The target is the DUF4367 domain-containing protein from Eubacteriales; the sequence used may be one domain of it.

Target sequence: MVLMTTLSLPIALAQQGTAIGLPSPIFEATAEEAAKASGTFGAKLPEGAMDISYSYIKGKDRPVIFQVIFTWEEAKCSIRVFKGTQIEDLSGMFYPWAYDEEITIGVYPSHVMYNEGEVGVVIWYDEHNELVYNASIEGDVTLEKLMDLAIVNTK

Starting binder sequence: VDDLLDLLKFPPYFDEFDEDELKEALKKAQKERERLKKNGSKASKLEAKRYENLIKKLQRYYDKKKEEQ

Predicted structure:
């Protein structure tokens, strides 16, 4: 039972310190809970999405944000949905963009920004429902993959 | 620290940070940028560039909060 004494390694315990940090704004949830909390319909996922995790992001004076994180086409993806009246980038993707285009996807005003093969974001605004979508791919991104994420959610 | 770095991916909350929280976020973001620059991998260099832009945004919020006090 000598191995049980390793729990008393005072070096590891004595070195534990907690910095007084900012509280996390993220609340893990089910898809239904996150959609309800955000006042949105949530997001539809492309076929083959895996490792799916839902949450919502709460702020003091901002609409609550629906979030889903998933793996798709071997890349880490996310979709954020929130109430709004214009295109707004709340993706957290602060990269310098090689491609940065304002376009229309179906009837939706949209903004696409990406560094091919590395990272990208597509943002579209559903005027009818007053919802803003931010879909992100971290990995082998192409314009086609970004558009596929948007198209799944524009019907 | 890990929680703070994750928070830096959620720009909607920067308006809710007080001056001390923004100062702490800036300090930690600058430290993480330097760590990533030392790593030298392609992925770390890209992430370091992300932190450069994030720091600029945080700095603007921090300056705004200082003037509001």
């Amino acid at each position: 039972m000598v191995l049980m004494t390793t729990l008393s390694l005072p070096i590891a315990l004595a070195q534990q310190g907690t910095a007084i940090g900012l509280p996390s704004p993220i609340f893990e949830a089910t898809a239904e809970e996150a959609a309800k909390a955000s006042g949105t319909f949530g997001a539809k996922l492309p076929e083959g999405a895996m490792d799916i995790s839902y949450s919502y992001i709460k702020g003091k004076d901002r609409p609550v944000i629906f979030q889903v994180i998933f793996t798709w086409e071997e890349a880490k993806c996310s979709i954020r949905v929130f109430k709004g009246t214009q295109i707004e980038d709340l993706s957290g993707m602060f990269y310098p963009w090689a491609y940065d285009e304002e376009i229309t996807i179906g009837v939706y005003p949209s903004h696409v920004m990406y560094n091919e093969g590395e990272v990208g974001v597509v943002i579209w605004y559903d005027e009818h429902n007053e919802l803003v979508y931010n879909a992100s791919i971290e990995g082998d991104v192409t314009l086609e993959k970004l558009m596929d994420l948007a198209i799944v959610n524009t019907k | 620290v890990d929680d703070l770095l994750d928070l830096l991916k959620f720009p909607p909350y920067f308006d809710e940070f007080d001056e001390d929280e923004l100062k702490e976020a800036l300090k930690k973001a600058q430290k993480e940028r330097e760590r990533l620059k030392k790593n030298g991998s392609k992925a770390s260099k890209l992430e370091a560039k992300r932190y450069e832009n994030l720091i600029k945004k945080l700095q603007r919020y921090y300056d705004k909060k200082k003037e509001e006090q």

Everything below is computed: a structure prediction model supplies the structures, and an interface score drawn from it, not a laboratory assay, decides whether a mutation counts as better or worse.

### Trial 1: F17V and R50K

This trial changes binder Phe17, in the loop after helix 1, to valine, and binder Arg50, in helix 3, to lysine. The pair is predicted to impair binding, so the starting design stays the current lead. The model does not settle on a reliable placement for the binder before or after, so no contacts can be compared. Valine is smaller than phenylalanine and has no aromatic ring, which may cost useful nonpolar surface. Lysine keeps the positive charge of arginine. The trial cannot say which mutation does the harm.

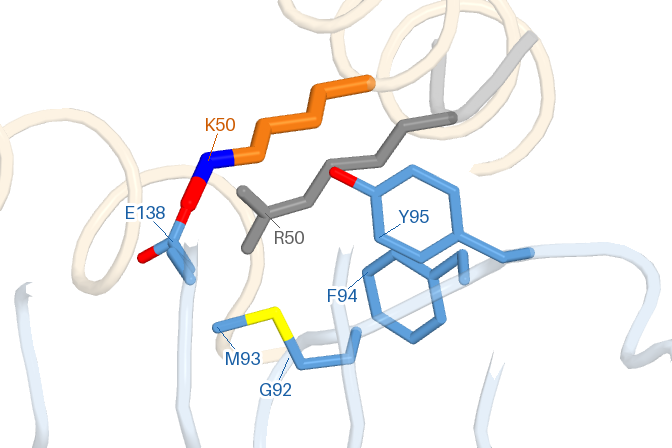
Close-up of R50K, with the old side chain in gray, the new one in orange and target residues Gly92, Met93, Phe94, Tyr95 and Glu138 in blue. Here and below, any dashes link polar atoms that lie close in one sampled model; the discussion ignores those that don't recur across predictions.

### Trial 2: F17H and L54M

Binder Phe17 becomes histidine here, and Leu54, in helix 3, becomes methionine. Together they score below the current lead, which is kept. Neither version has a dependable placement on the target, so the contacts offer no explanation. Histidine is still aromatic but more polar than phenylalanine, which may suit position 17 less well. Methionine remains nonpolar, so L54M is the milder change in character, though its share of the loss is unknown.

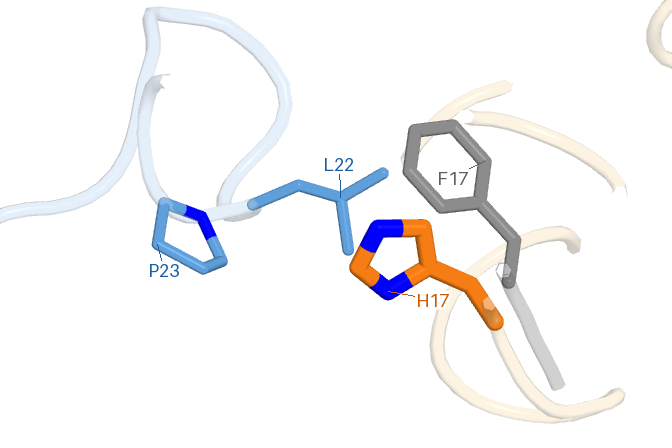
Close-up of F17H, with target residues Leu22 and Pro23 drawn.

### Trial 3: F10Y and P12L

Both mutations sit near the end of helix 1: Phe10, in the helix, becomes tyrosine, and Pro12, in the loop that follows, becomes leucine. The double mutant scores level with the current lead and is not carried forward. Again the interface is too uncertain to read contacts from. A plausible reason for the small effect is that the side chains keep much of their character: tyrosine retains the aromatic ring and adds a hydroxyl, while leucine, like proline, is nonpolar.

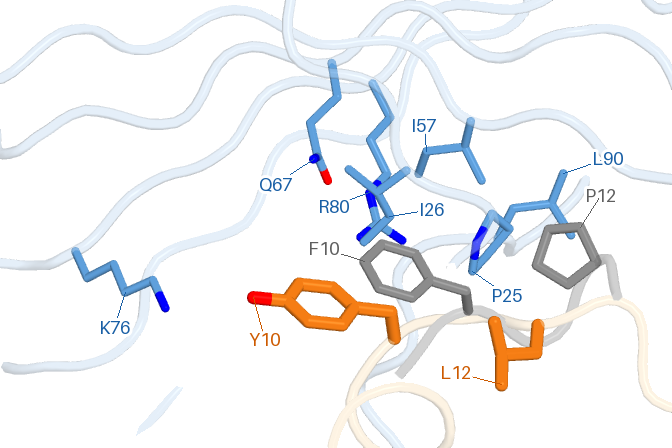
Close-up of F10Y and P12L, with target residues Pro25, Ile26, Ile57, Gln67, Lys76, Arg80 and Leu90 drawn.

### Trial 4: F10K and E16D

Phe10 now becomes lysine, and Glu16, in the loop after helix 1, becomes aspartate. This combination is predicted to impair binding, and the current lead is unchanged. No trustworthy contacts exist on either side of the comparison. F10K is the more radical swap, replacing a nonpolar ring with a charged chain, whereas aspartate preserves the negative charge of glutamate on a shorter side chain. That makes F10K a reasonable suspect, but this trial alone does not separate the two.

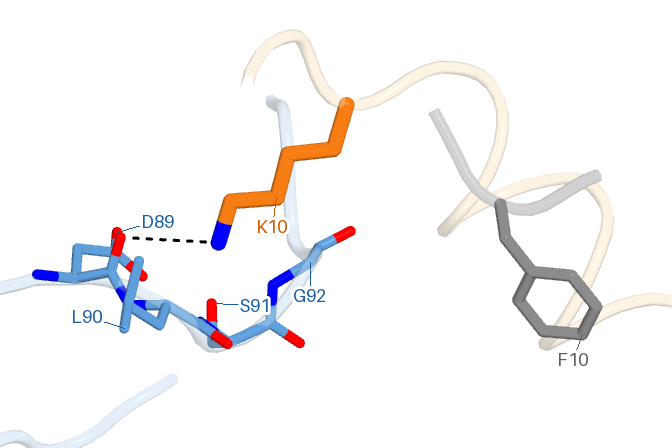
Close-up of F10K, with the old binder laid onto the new pose and target residues Asp89, Leu90, Ser91 and Gly92 drawn.

### Trial 5: K9R and E16L

Here Lys9, in helix 1, becomes arginine, and Glu16 becomes leucine. The pair scores below the current lead and is dropped. With the binder's position still unresolved, the cause has to be inferred from chemistry alone. K9R conserves positive charge; E16L removes both a charge and the ability of the side chain to form hydrogen bonds. The second change is the larger one chemically, but the two mutations are not tested apart here.

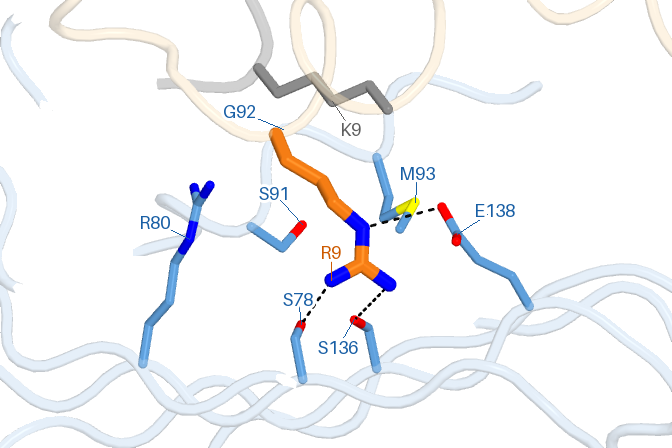
Close-up of K9R, with target residues Ser78, Arg80, Ser91, Gly92, Met93, Ser136 and Glu138 drawn.

### Trial 6: D15S and L54N

Asp15, in the loop after helix 1, becomes serine, and Leu54, in helix 3, becomes asparagine. Binding is predicted to be impaired, and the current lead stands. The model gives no firm contacts for either residue, old or new. Serine gives up the negative charge of aspartate, and asparagine puts a polar group where a nonpolar side chain had been. Either loss could matter, and the result does not divide the blame.

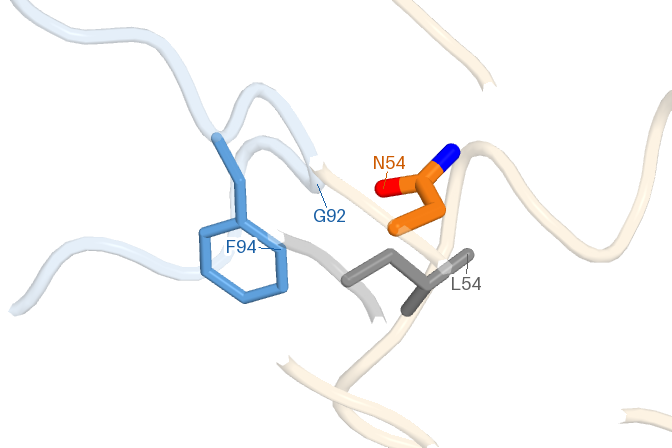
Close-up of L54N, with target residues Gly92 and Phe94 drawn.

### Trial 7: E21D and R50E

Glu21, in helix 2, becomes aspartate, while Arg50, in helix 3, becomes glutamate. This version scores below the current lead and goes no further. Contacts cannot be assigned with any assurance, before or after. E21D is conservative, keeping the charge and shortening the chain. R50E reverses a charge, so any favorable interaction that depends on a positive group at position 50 would be lost. That is the likelier source of trouble, though it is not isolated.

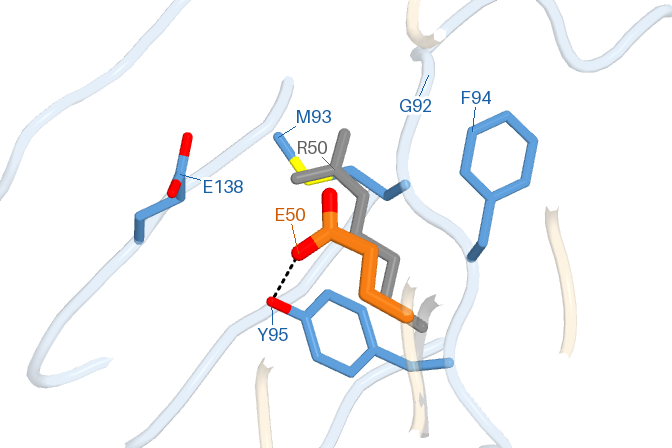
Close-up of R50E, with target residues Gly92, Met93, Phe94, Tyr95 and Glu138 drawn.

### Trial 8: E16Q

A single mutation turns loop residue Glu16 into glutamine. It scores about the same as the current lead, which remains in place. The predicted interface is still too vague to show what either side chain touches. Glutamine is close to glutamate in size and can still form hydrogen bonds, but it carries no charge. The neutral outcome suggests that a full negative charge at position 16 is not essential to the prediction.

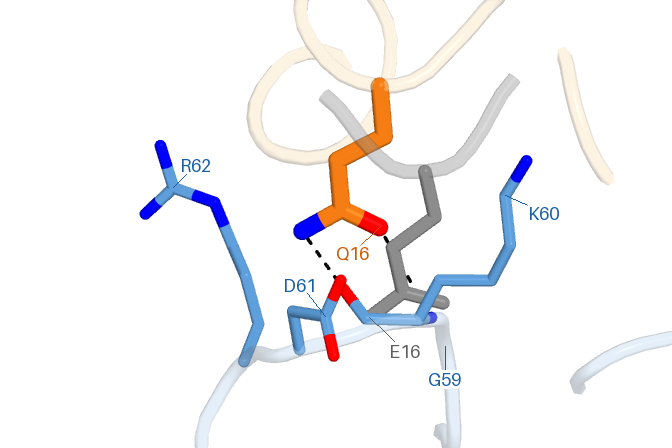
Close-up of E16Q, with target residues Gly59, Lys60, Asp61 and Arg62 drawn.

### Trial 9: E16D

Glu16 is changed again, this time to aspartate and on its own. The mutation makes no clear difference, and the current lead is retained. No reliable contacts are available, but the preserved acidic group offers a simple explanation for the tolerance. The result also sheds light on trial 4, where E16D accompanied F10K and the pair scored worse. Since E16D alone is roughly neutral, F10K becomes the more probable cause of that earlier loss.

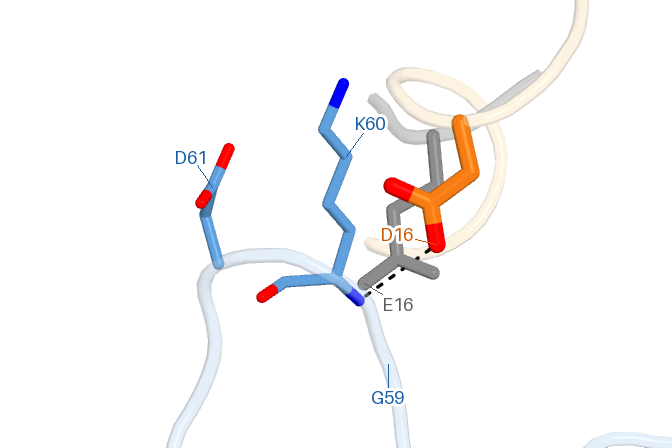
Close-up of E16D, with target residues Gly59, Lys60 and Asp61 drawn.

### Trial 10: F10D and L46I

Phe10, in helix 1, becomes aspartate, and Leu46, in helix 3, becomes isoleucine. The double mutant is predicted to impair binding and is set aside. As before, the placement is too unsure for a comparison of contacts. L46I exchanges one nonpolar side chain for another of the same size, but F10D replaces a large aromatic group with a small charged one. That fits a preference for nonpolar character at position 10, with the caveat that L46I is present too.

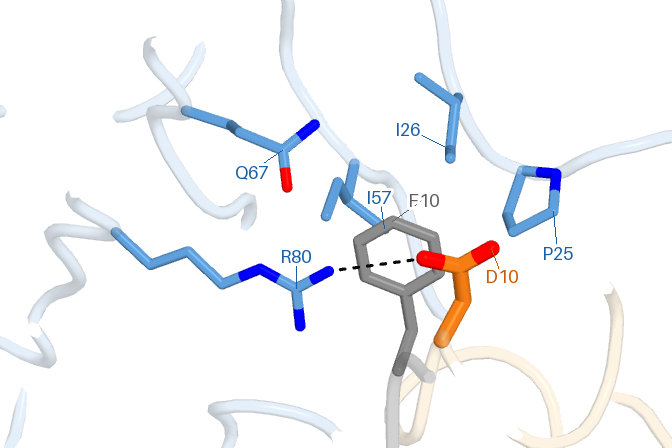
Close-up of F10D, with target residues Pro25, Ile26, Ile57, Gln67 and Arg80 drawn.

### Trial 11: D15E

Asp15, in the loop after helix 1, becomes glutamate. The score stays level with that of the current lead, and the mutation is not adopted. Neither acid can be given a dependable partner on the target. Glutamate has the same charge on a slightly longer chain, which probably explains why so little changes. The trial shows tolerance for a second acidic residue at this position, without showing what the acid does.

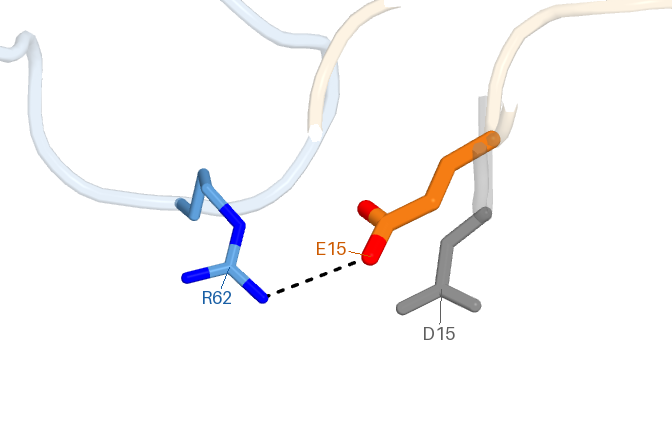
Close-up of D15E, with target residue Arg62 drawn.

### Trial 12: E16N and F17R

Two neighbors in the loop change together: Glu16 becomes asparagine and Phe17 becomes arginine. They score below the current lead, which carries on unchanged. Old and new contacts alike remain undetermined. Asparagine is polar but uncharged and shorter than glutamate; arginine brings a positive charge to a position that held a nonpolar aromatic ring. The change in character at position 17 may be unfavorable, but the pair gives no separate verdict on either residue.

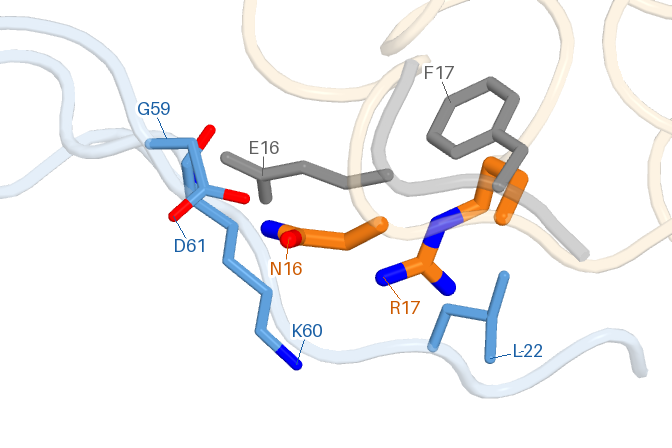
Close-up of E16N and F17R, with target residues Leu22, Gly59, Lys60 and Asp61 drawn.

### Trial 13: R50I

Arg50, in helix 3, becomes isoleucine, with no other mutation alongside. Binding is predicted to be impaired, and the current lead keeps its arginine. There are still no firm contacts to compare, but this time the effect belongs to one residue. Isoleucine offers nonpolar surface without a charge or a side-chain hydrogen bond, so the loss suggests that position 50 needs arginine's polar, positively charged end.

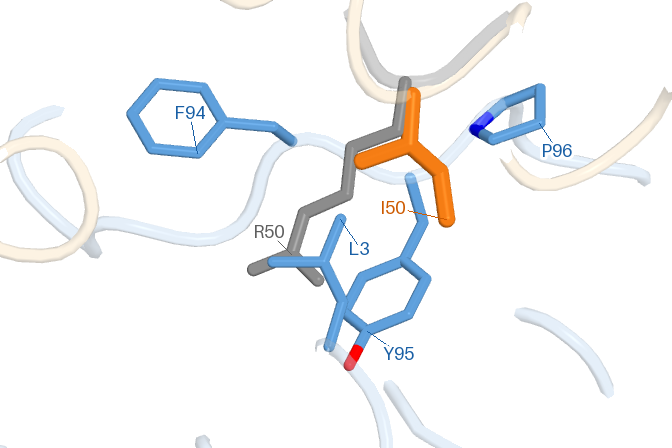
Close-up of R50I, with the old binder laid onto the new pose and target residues Leu3, Phe94, Tyr95 and Pro96 drawn.

### Trial 14: F10W and Y13S

Phe10 becomes tryptophan, and Tyr13, in the loop after helix 1, becomes serine. The pair scores about even with the current lead and is not kept. The contacts are unresolved and cannot explain the balance. Tryptophan preserves a large aromatic surface at position 10, while serine removes one at position 13. Both changes may be tolerated, or a gain may hide a loss; the trial does not distinguish these cases.

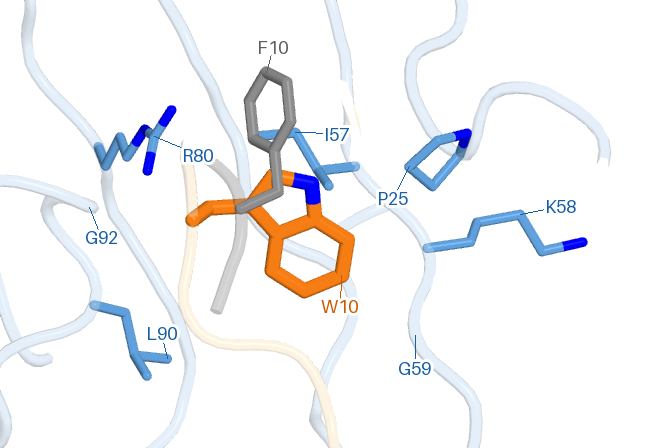
Close-up of F10W, with target residues Pro25, Ile57, Lys58, Gly59, Arg80, Leu90 and Gly92 drawn.

### Trial 15: P11R

Pro11, at the start of the loop after helix 1, becomes arginine. This single mutation is predicted to improve binding by a large margin, and it becomes the current lead. The proline had no dependable contact, whereas the new arginine lies against target Leu22. A likely reason is reach: arginine's long side chain can offer both nonpolar length and a charged, hydrogen-bonding end, which proline lacks. The contact with Leu22 alone hardly accounts for so large a gain.

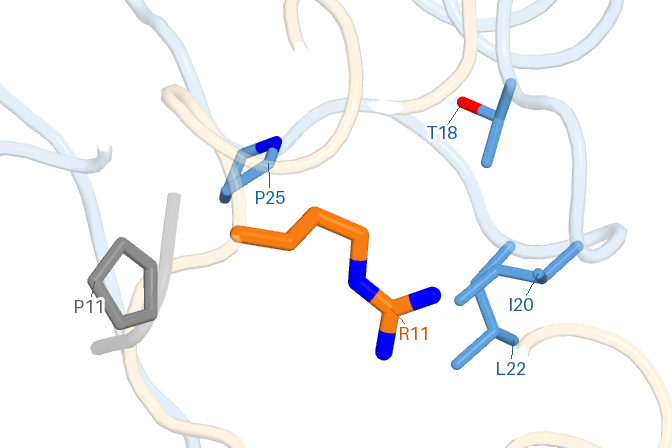
Close-up of P11R, with the old binder laid onto the new pose and target residues Thr18, Ile20, Leu22 and Pro25 drawn.

### Trial 16: L4E

On the P11R background, Leu4, in helix 1, becomes glutamate. It scores far below the current lead and is rejected. Leu4 makes no steady contact with the target, while Glu4 sits against target Ala19, and the whole binder shifts. Leu5 loses its contact with Phe94, and Lys9 loses both its salt bridge with Glu138 and its backbone hydrogen bond to Arg80. New contacts appear from Leu7 to Ser24 and as hydrogen bonds from Glu16's backbone to Lys60 and from Glu47 to Tyr95, but they do not compensate in the prediction. A charged group beside nonpolar alanine is a plausible source of the disturbance.

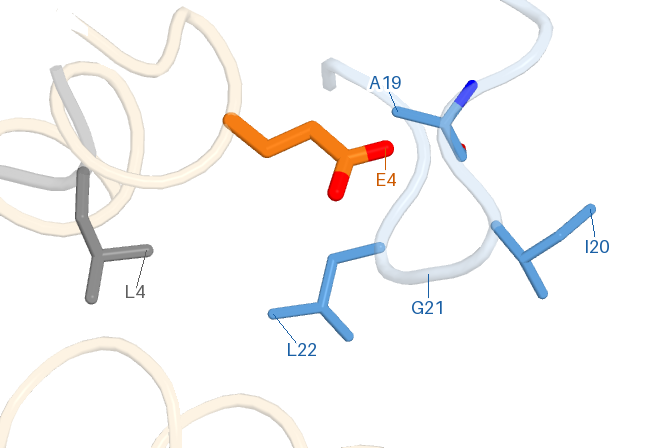
Close-up of L4E, with the old binder laid onto the new pose and target residues Ala19, Ile20, Gly21 and Leu22 drawn.

### Trial 17: E16Y

Glu16 becomes tyrosine. The predicted effect is a severe loss, so glutamate remains in the current lead. In that lead, Glu16 touches target Gly59, Lys60 and Arg62, and its side chain hydrogen-bonds to the backbone of Lys60, Asp61 and Arg62. With tyrosine, the model no longer places the binder reliably, and none of these contacts can be counted on. Tyrosine replaces a flexible acidic chain with a bulky aromatic ring, which probably suits this polar site poorly.

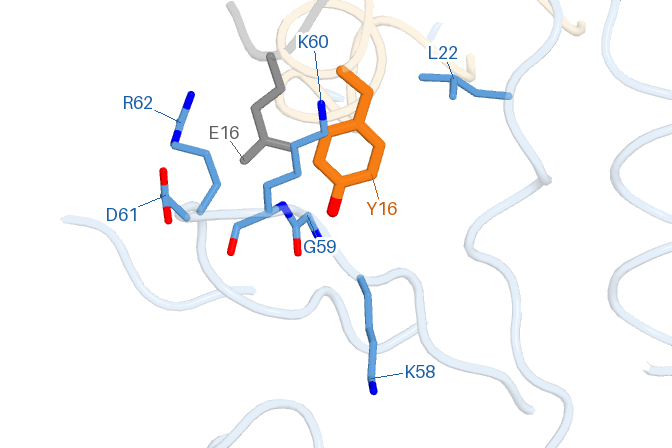
Close-up of E16Y, with the variant laid onto the earlier design's pose and target residues Leu22, Lys58, Gly59, Lys60, Asp61 and Arg62 drawn.

### Trial 18: L7I and N53I

Leu7, in helix 1, and Asn53, in helix 3, both become isoleucine. Together they score far above the current lead and replace it. Leu7 only grazes target Gly17; Ile7 makes similarly slight contact with Leu13, Thr18, Ile20 and Gly21. Asn53 touches Phe94 and hydrogen-bonds to its backbone. Ile53 gives up that bond but lies against Phe94, Tyr95 and Pro96, a setting where a nonpolar side chain plausibly fits better.

Elsewhere, Leu8 gains contact with Phe94 and Phe10 with Gln67, while Lys9 comes close to the like-charged Lys76. Arg11 leaves Leu22, Leu46 leaves Pro96, and Arg50 loses its hydrogen bond to the backbone of Met93. The gain belongs to the pair, since neither mutation is tested alone.

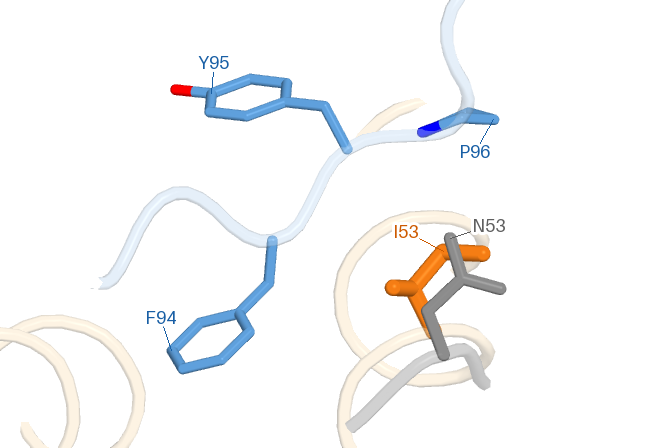
Close-up of N53I, with target residues Phe94, Tyr95 and Pro96 drawn.

### The final design

The best design overall is the lead from trial 18. It carries P11R, L7I and N53I, and is predicted to bind far better than the starting design.

Final binder sequence: VDDLLDILKFRPYFDEFDEDELKEALKKAQKERERLKKNGSKASKLEAKRYEILIKKLQRYYDKKKEEQ

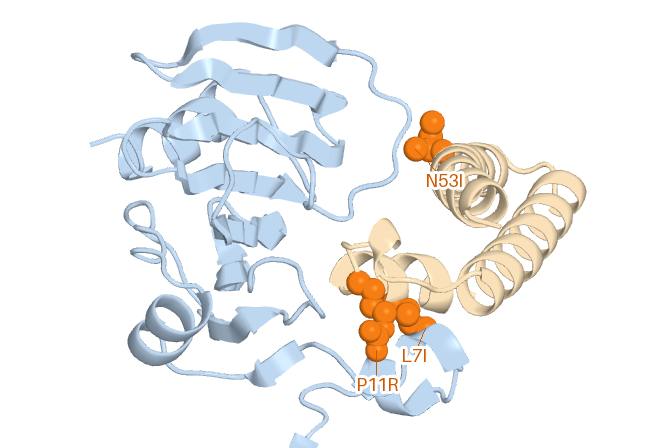
The whole final complex, with the target in pale blue, the binder in pale orange and the side chains that differ from the start shown as orange spheres.

### What this target wants from a binder

The predictions favor a nonpolar face built around target Phe94. In the final model, binder Leu5, Leu8, Phe14, Ile53 and Leu54 all touch it, and Ile53 extends the contact to Tyr95 and Pro96. Isoleucine at 53 looks attractive, though its benefit is not separated from that of L7I. Leucine is the safer choice at 54, since both replacements coincide with losses, each alongside another mutation. Position 4 should not receive a glutamate.

Position 10 favors an aromatic residue: Phe10 lies against Ile26, Gln67 and Ile69, tyrosine and tryptophan hold level in paired trials, and lysine and aspartate accompany losses. Phe17, beside Ile20, is also best left alone, although every test there includes a second mutation.

Polar contacts complete the interface. Arg11, the clearest single gain, hydrogen-bonds to the backbone of Ile20 and Pro23. Arg50 does the same with Phe94, and replacing it with isoleucine is harmful by itself. Position 15 favors an acid, which can pair with Arg62. Position 16 accepts glutamate, aspartate or glutamine near Lys60, Asp61 and Arg62, but not tyrosine. Lys9 forms a salt bridge with Glu138, at the price of lying near Lys76.

Tyr13 touches Gly59, Arg62, Pro63, Ile65 and Leu90, yet its importance is unsettled, because Y13S is neutral when paired with F10W. The neutral results at positions 10, 13, 15 and 16 also predate a dependable placement of the binder, so they merit repeating on the final design.